Shaping a minibinder against a siderophore-interacting protein

The starting design is a 94-residue minibinder that rests its first and third helices against a helix and nearby loops of its target, a siderophore-interacting protein C-terminal domain-containing protein. All structures and binding outcomes described here are computed, and none is measured.

The target sequence, which may be one domain of the protein, is: MYRPDHAAHTGDTAHHDDRVQFLVVGDDTSLTELEAELALLPLCSRGRVFVEVEDAREVIPLAAPMRMTVTWLVRTERSGRPGTSERCAHGEAALRAVRAWSAEMLCDGPGQTRAIVMGSWALVTEIREHLTDTVGMPVEAIAEPVRH

The starting binder sequence is: QEKDLKLFIILDKDKKGKYTVELSLESKNGILFQFSVKPSKNKSEFFKSFVKIARELLTDPEIKKEFGKYGFKDEEIKKLAIKAVIEFLRLLRR

This is the structural model for those sequences.
């Protein structure tokens, strides 16, 4: 009868589900932090990485888990507002990508998705607001990355 | 007191172009852990070797036990490991 309520891990049987996925977002102000976060994710992690940079020359190899898809978003190769010749604004490509991805992949709610969002303050703020307010992701599922 | 652990990384490059690194974790009472990796001319292989060391901070039971003596929780150890990789990358690319 002893120690039944601490029964160890309440998740002993519940953790057979390996369907936890990660959404990782970064930009050219956070590439080093992004690399470090990706390098230390569990090796079997799956999900999506969106990385927004100014120019294709900033694209680098990332040590991401094999089951994660890395999508680079290069601002100079993208349009701004429809009908203008303006370049894509900083953070705009990443926000668009996250909105599109979540509409497809999280249409039934956030599930067990975890997010790591880094980059400029404006980008982080807008993406976190989208994930919490539109997608319904719990705040605790959105990690605050290590900063320097 | 338990949170006064400091991270030091000494990255060097010998005259043959081989990278060397020493990572030290230091408390007020002295060095708690000291790690190094095999010297290498290849940045990518050197980075991967360093990452393996950083992962030992997350997985090695003896290291976890020592961190437990200082009151570190698993999440705090993870943040320290990430911080070590960030600093390593910054030094490697200077």

From the binder's first helix, Val51 and Arg55 reach the target between Ala39 and Leu43. From its third helix, Ile82, Val85, Ile86 and Leu89 lie along the target helix between Thr32 and Leu40, while binder Arg90 and Arg93 form salt bridges with target Glu33 and Glu35. Each variant makes replacements in the working design, meaning the best binder so far, and is compared with it.

What happens with V51Y and R55T? Binder Val51 touches target Ala39, while binder Arg55 hydrogen-bonds to the target backbone at Ala39 and Leu41 and leans on target Leu40 and Leu43. The calculation strongly disfavors the variant and finds no reliable pose. Threonine is probably too short to stand in for arginine, and tyrosine may crowd the surface, but the effects cannot be separated.

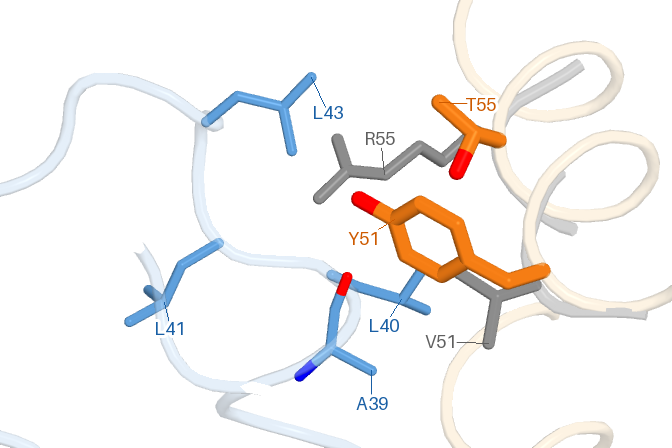
V51Y and R55T are laid onto the earlier pose near target Ala39, Leu40, Leu41 and Leu43, with old side chains gray, new ones orange and target residues blue. Dashes in these pictures mark polar contacts in a single prediction; the discussion ignores those that don't recur across predictions.

Can lysine serve for arginine in R55K and R90K? Binder Arg55 holds the end of the target helix, and binder Arg90 contacts target Glu33 and His148. This pair is disfavored by the calculation. Binder Lys55 keeps target Leu40 and Leu41 but loses Ala39 and Leu43, and binder Lys90 has no lasting partner. Since charge is preserved, arginine's reach and branched hydrogen-bonding tip seem to matter.

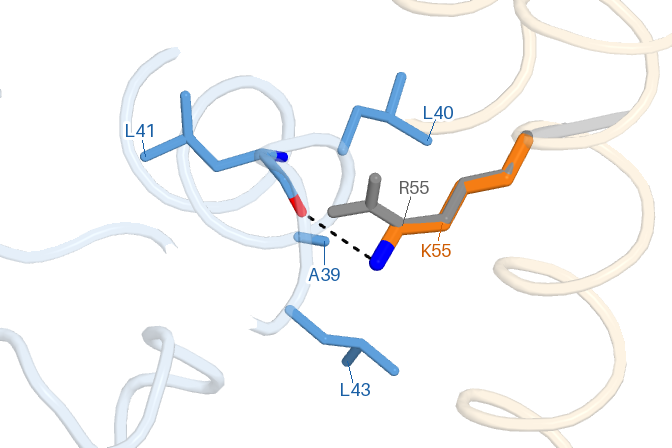
R55K is shown near target Ala39, Leu40, Leu41 and Leu43, with the old binder laid onto the new pose.

How do K79S and L89P fare? Binder Lys79 rests against target Val146, and binder Leu89 against target Thr32 and Glu35. The variant is strongly disfavored, with no dependable placement on the target. Proline lacks a backbone amide hydrogen and may distort the third helix, although the serine could contribute too.

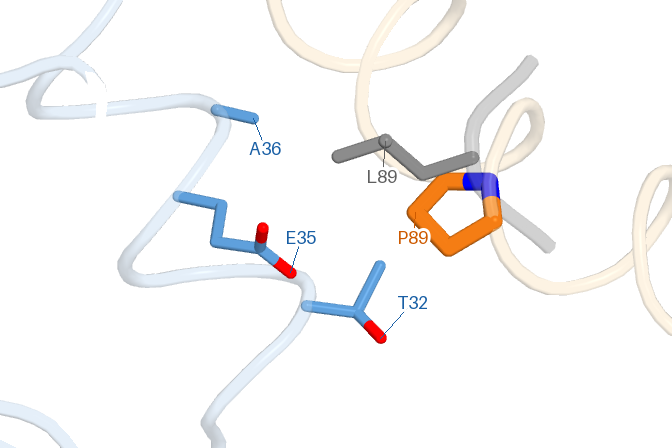
L89P is laid onto the earlier pose beside target Thr32, Glu35 and Ala36.

What follows from E87T with L89Q? Binder Glu87 has no regular target partner, whereas binder Leu89 covers target Thr32 and Glu35. The calculation strongly disfavors the pair and leaves the pose uncertain. Glutamine suits helices, so the loss of a nonpolar contact is a plausible cause, but threonine at position 87 may also weaken the helix.

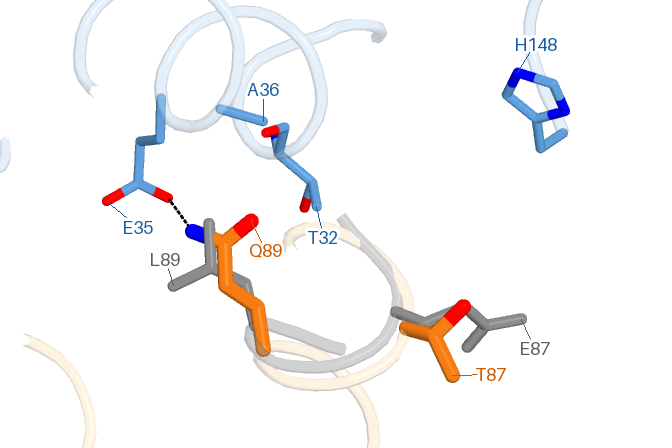
L89Q and E87T appear with target Thr32, Glu35, Ala36 and His148.

What if R55Y accompanies L89P? These replace the binder arginine bonded to the backbone of target Ala39 and Leu41, and the leucine beside target Thr32 and Glu35. The combination is strongly disfavored, and no convincing complex emerges. Tyrosine cannot reproduce arginine's hydrogen-bonding pattern, and proline may again disturb the helix.

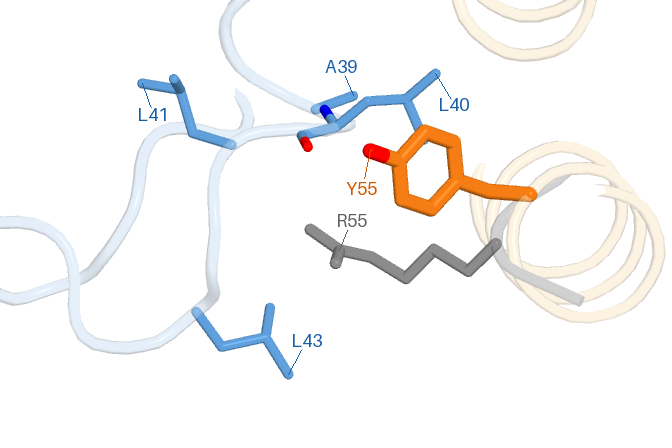
R55Y is laid onto the earlier pose near target Ala39, Leu40, Leu41 and Leu43.

How does R55K behave alongside K83G? Binder Arg55 spans target Ala39 to Leu43, while binder Lys83 only grazes target Val146. The calculation disfavors this variant. The binder shifts, its Lys55 retains only target Leu40, and its Gly83 makes no consistent contact. Lost backbone hydrogen bonds and a more flexible helix are both reasonable explanations.

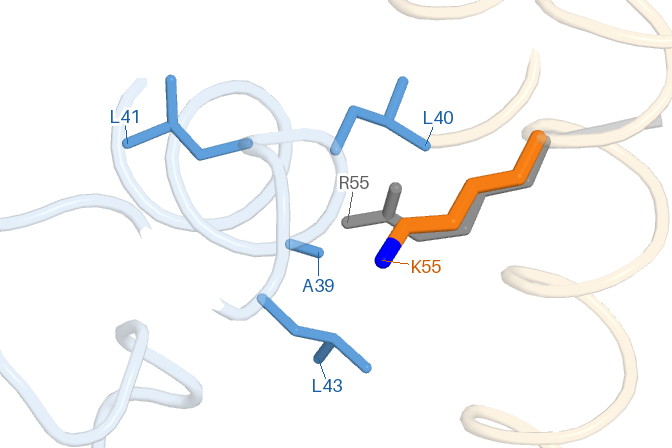
R55K appears beside target Ala39, Leu40, Leu41 and Leu43.

What comes of F47I and L89W? Binder Phe47 brushes target Ala39 and Ala63, and binder Leu89 sits against target Thr32 and Glu35. This variant is strongly disfavored and cannot be placed reliably. Tryptophan may be too large for the leucine's site, or removing phenylalanine may upset the binder's own packing.

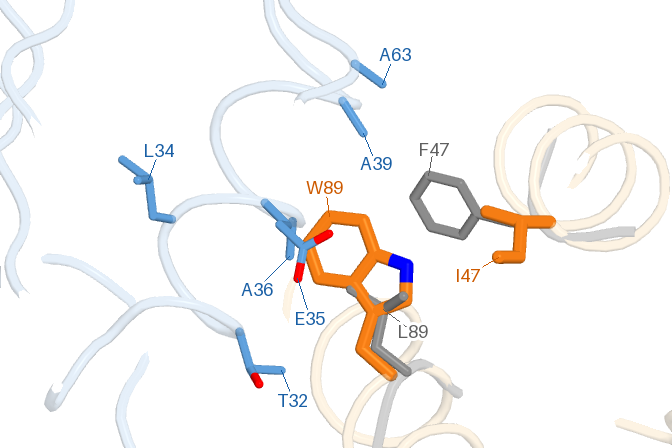
L89W and F47I are laid onto the earlier pose among target residues including Thr32, Glu35, Ala39 and Ala63.

What do D4N and K78R do? Neither binder Asp4, in a loop, nor binder Lys78, in the third helix, keeps contact with the target. The calculation favors the variant, and it becomes the working design. Binder Arg78 forms a salt bridge with target Glu37 and a hydrogen bond to the backbone of target Leu40, while binder Asn4 remains unengaged. Arginine's ability to meet both partners offers a likely explanation, though neither replacement is tested alone.

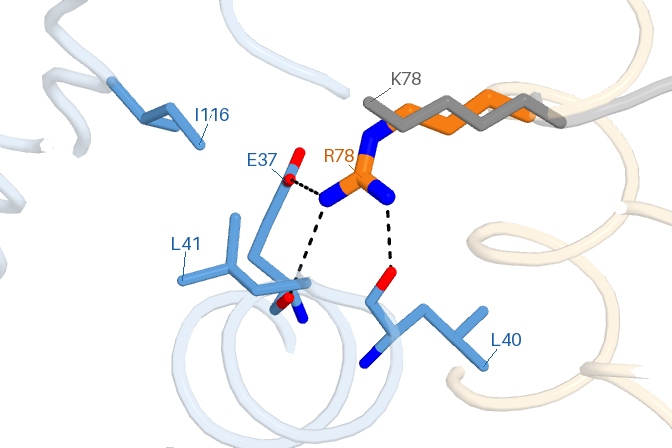
K78R is shown with target Glu37, Leu40, Leu41 and Ile116.

Does shortening side chains with E76D and I86V matter? Binder Glu76 has no stable target contact, and binder Ile86 lies on target Glu33 and Ala36. The computed result is about neutral, so neither replacement is kept. Binder Val86 touches target Thr32, Glu33 and His148, binder Asp76 stays free, and binder Ile82 loses target Val146. The gains and losses may roughly cancel.

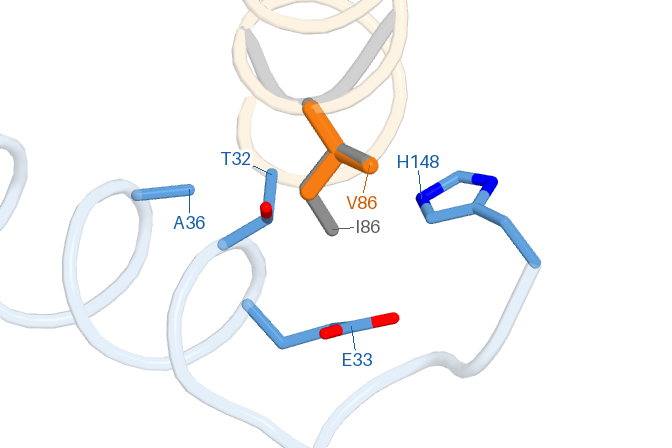
I86V is shown near target Thr32, Glu33, Ala36 and His148, with the old binder laid onto the new pose.

What is the effect of R55E with I82Y? Binder Arg55 bonds to the target backbone, and binder Ile82 fits among target Glu37, Leu40 and Val146. The pair is strongly disfavored by the calculation, with no trustworthy pose. Glutamate cannot donate arginine's hydrogen bonds and may be repelled by backbone carbonyls, while tyrosine adds bulk that may fit poorly.

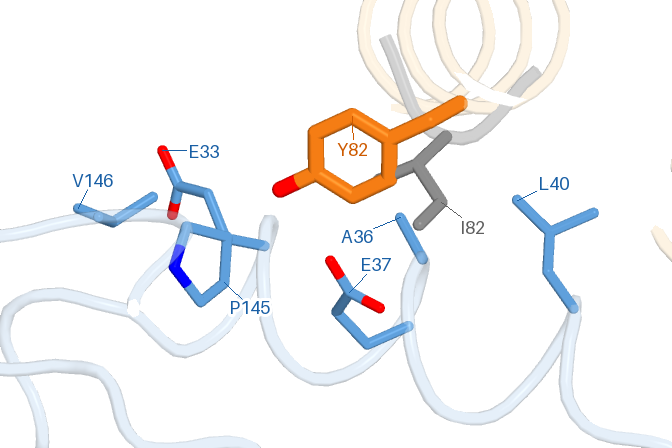
I82Y appears among target residues including Glu37, Leu40 and Val146.

How does R55E fare with L89G? In the working design, binder Arg55 still bonds to target Ala39 and Leu41, and binder Leu89 touches target Thr32. The calculation strongly disfavors this variant and settles on no clear arrangement. Beyond the charge reversal, glycine removes a nonpolar side chain and may loosen the helix, so both ends of the interface probably suffer.

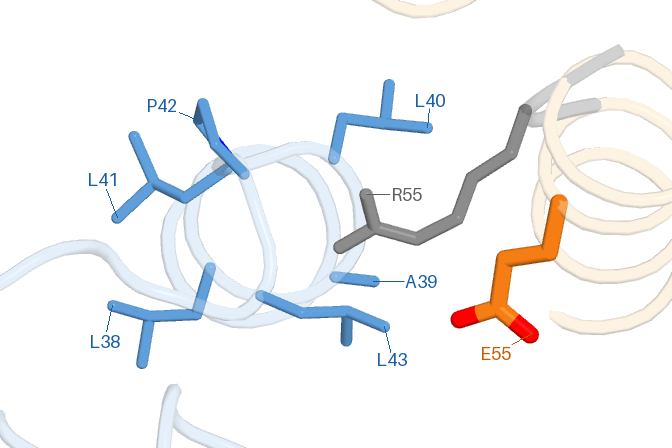
R55E is shown beside the target stretch from Leu38 to Leu43.

What happens with R78N and V85W? Binder Arg78 engages target Glu37 and Leu40, and binder Val85 nestles against target Ala36 and Leu40. The variant is strongly disfavored, and its position is unresolved. Asparagine is uncharged and cannot keep the salt bridge, while tryptophan probably needs more room than the facing helices allow.

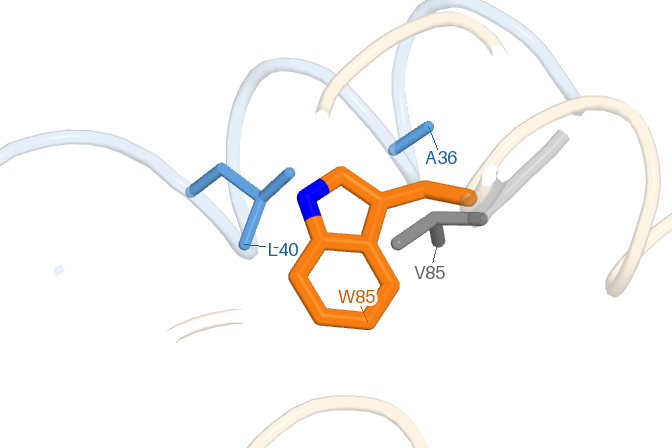
V85W is laid onto the earlier pose against target Ala36 and Leu40.

What about E75A with V85T? Binder Glu75 has no persistent partner on the target, while binder Val85 meets target Ala36 and Leu40. The calculation is essentially indifferent, and the working design stays. Binder Thr85 keeps only target Ala36, and binder Ala75 adds no contact. Threonine resembles valine in size and branching, which may explain why it is tolerated.

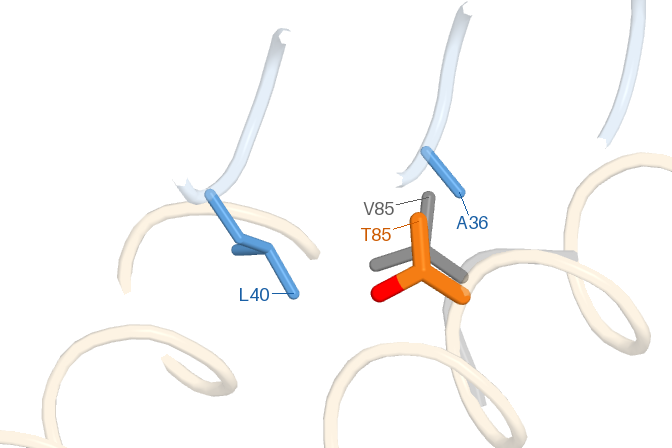
V85T appears next to target Ala36 and Leu40.

How do I82Y and I86R affect the design? Binder Ile82 contacts target Glu37, Leu40 and Val146, and binder Ile86 contacts target Glu33 and Ala36. Together they are disfavored. Binder Tyr82 now lies on target Glu33, Ala36 and Glu37, and binder Arg86 touches target Glu33 without a salt bridge. Binder Leu89 gains target Ala36, but binder Arg90 no longer packs against target His148. The larger side chains seem to fit this surface less closely than the isoleucines.

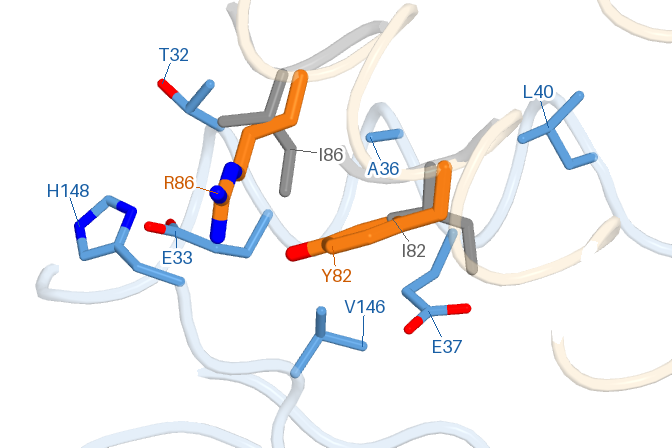
I82Y and I86R are shown with target residues including Glu33, Ala36, Glu37 and Val146.

What do V85L and R90K bring? Binder Val85 touches target Ala36 and Leu40, and binder Arg90 pairs with target Glu33 and hydrogen-bonds to target His148. The calculation disfavors the variant. Binder Leu85 keeps the same partners, but binder Lys90 merely rests on target His148. Target Leu40 also loses its hydrogen bond from binder Arg78 and its contact with binder Ile82. The missing polar bonds probably count, and leucine may nudge the helices apart.

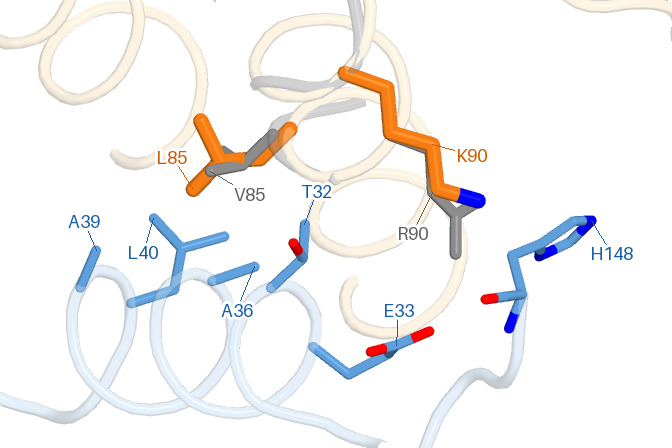
V85L and R90K appear with target residues including Glu33, Ala36, Leu40 and His148.

Where do K79R and L89V lead? Binder Lys79 now forms a salt bridge with target Glu144, and binder Leu89 touches target Thr32. This pair is disfavored. Binder Arg79 switches to target Glu37, and binder Val89 keeps target Thr32. The pose moves, and binder Ile82 and Arg90 lose their packing against target Val146 and His148, suggesting a looser hold on the target's terminal segment.

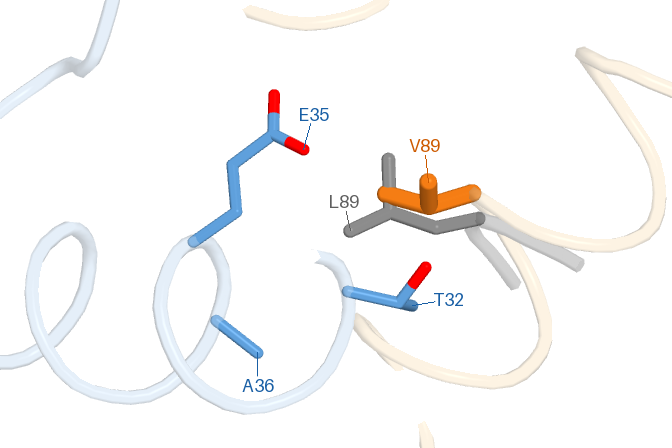
L89V is shown beside target Thr32, Glu35 and Ala36.

What results from I10T and E75K? Neither binder Ile10, in the first strand, nor binder Glu75, in the third helix, is in regular contact with the target. The variant is favored by the calculation, and both replacements join the working design. Neither new side chain finds a lasting partner, although target Leu40 now touches binder Ala54 instead of binder Ile82. These contacts do not explain the gain. Added positive charge may suit the acidic target surface from a distance.

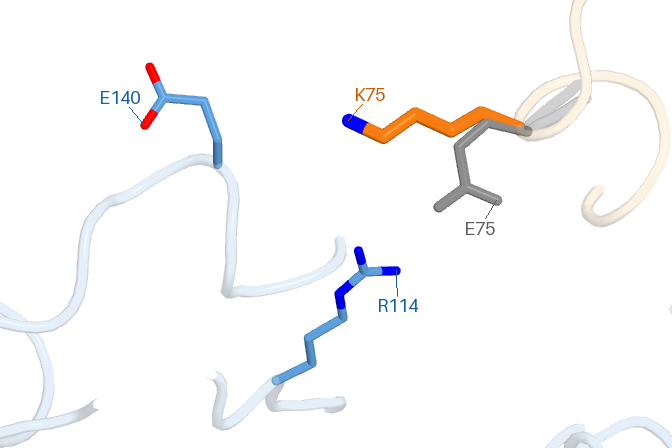
E75K is shown with target Arg114 and Glu140.

How do F33M and E76D fare? Binder Phe33, in the third strand, and binder Glu76 both lack sustained target contacts. The variant is neither favored nor disfavored to any clear degree, and is set aside. The new residues also stay unengaged, while binder Arg90 loses its hydrogen bond and packing with target His148, which suggests that this contact is dispensable.

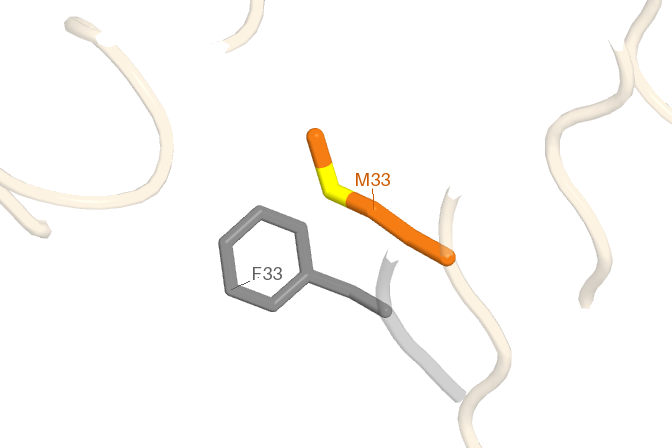
F33M is shown with no target residue close enough to be drawn.

The best design overall carries D4N, I10T, E75K and K78R. The calculation strongly favors it over the start and predicts its interface with confidence.

Its sequence is: QEKNLKLFITLDKDKKGKYTVELSLESKNGILFQFSVKPSKNKSEFFKSFVKIARELLTDPEIKKEFGKYGFKDKEIRKLAIKAVIEFLRLLRR

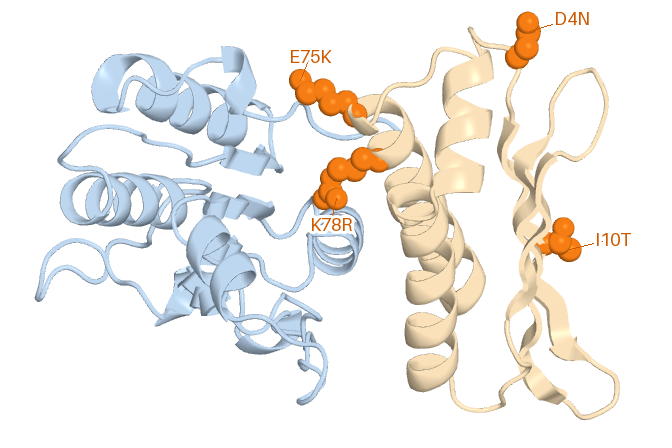
The final complex shows the target in pale blue and the binder in pale orange, with side chains that differ from the start as orange spheres.

Against this target, the predictions favor a compact nonpolar strip bordered by arginines. Binder Ile82, Val85, Ile86 and Leu89 form the strip along the target helix, supported by binder Val51 and Ala54 at target Ala39 and Leu40. Modest size appears important: threonine at binder position 85 and valine at 86 are tolerated, whereas variants with bulky aromatics in the strip are disfavored, as is every variant that replaces Leu89.

Around the strip, the predictions favor binder Arg55 for the target backbone at Ala39 and Leu41, binder Arg78 for target Glu37 and Leu40, and binder Arg90 for target Glu33. Binder Arg93 pairs with target Glu35 but is never varied. Because the replacements come in pairs, each preference remains an inference. Taken together, the predictions argue against lysine at binder positions 55 and 90, negative charge at 55, and proline or glycine within the third helix.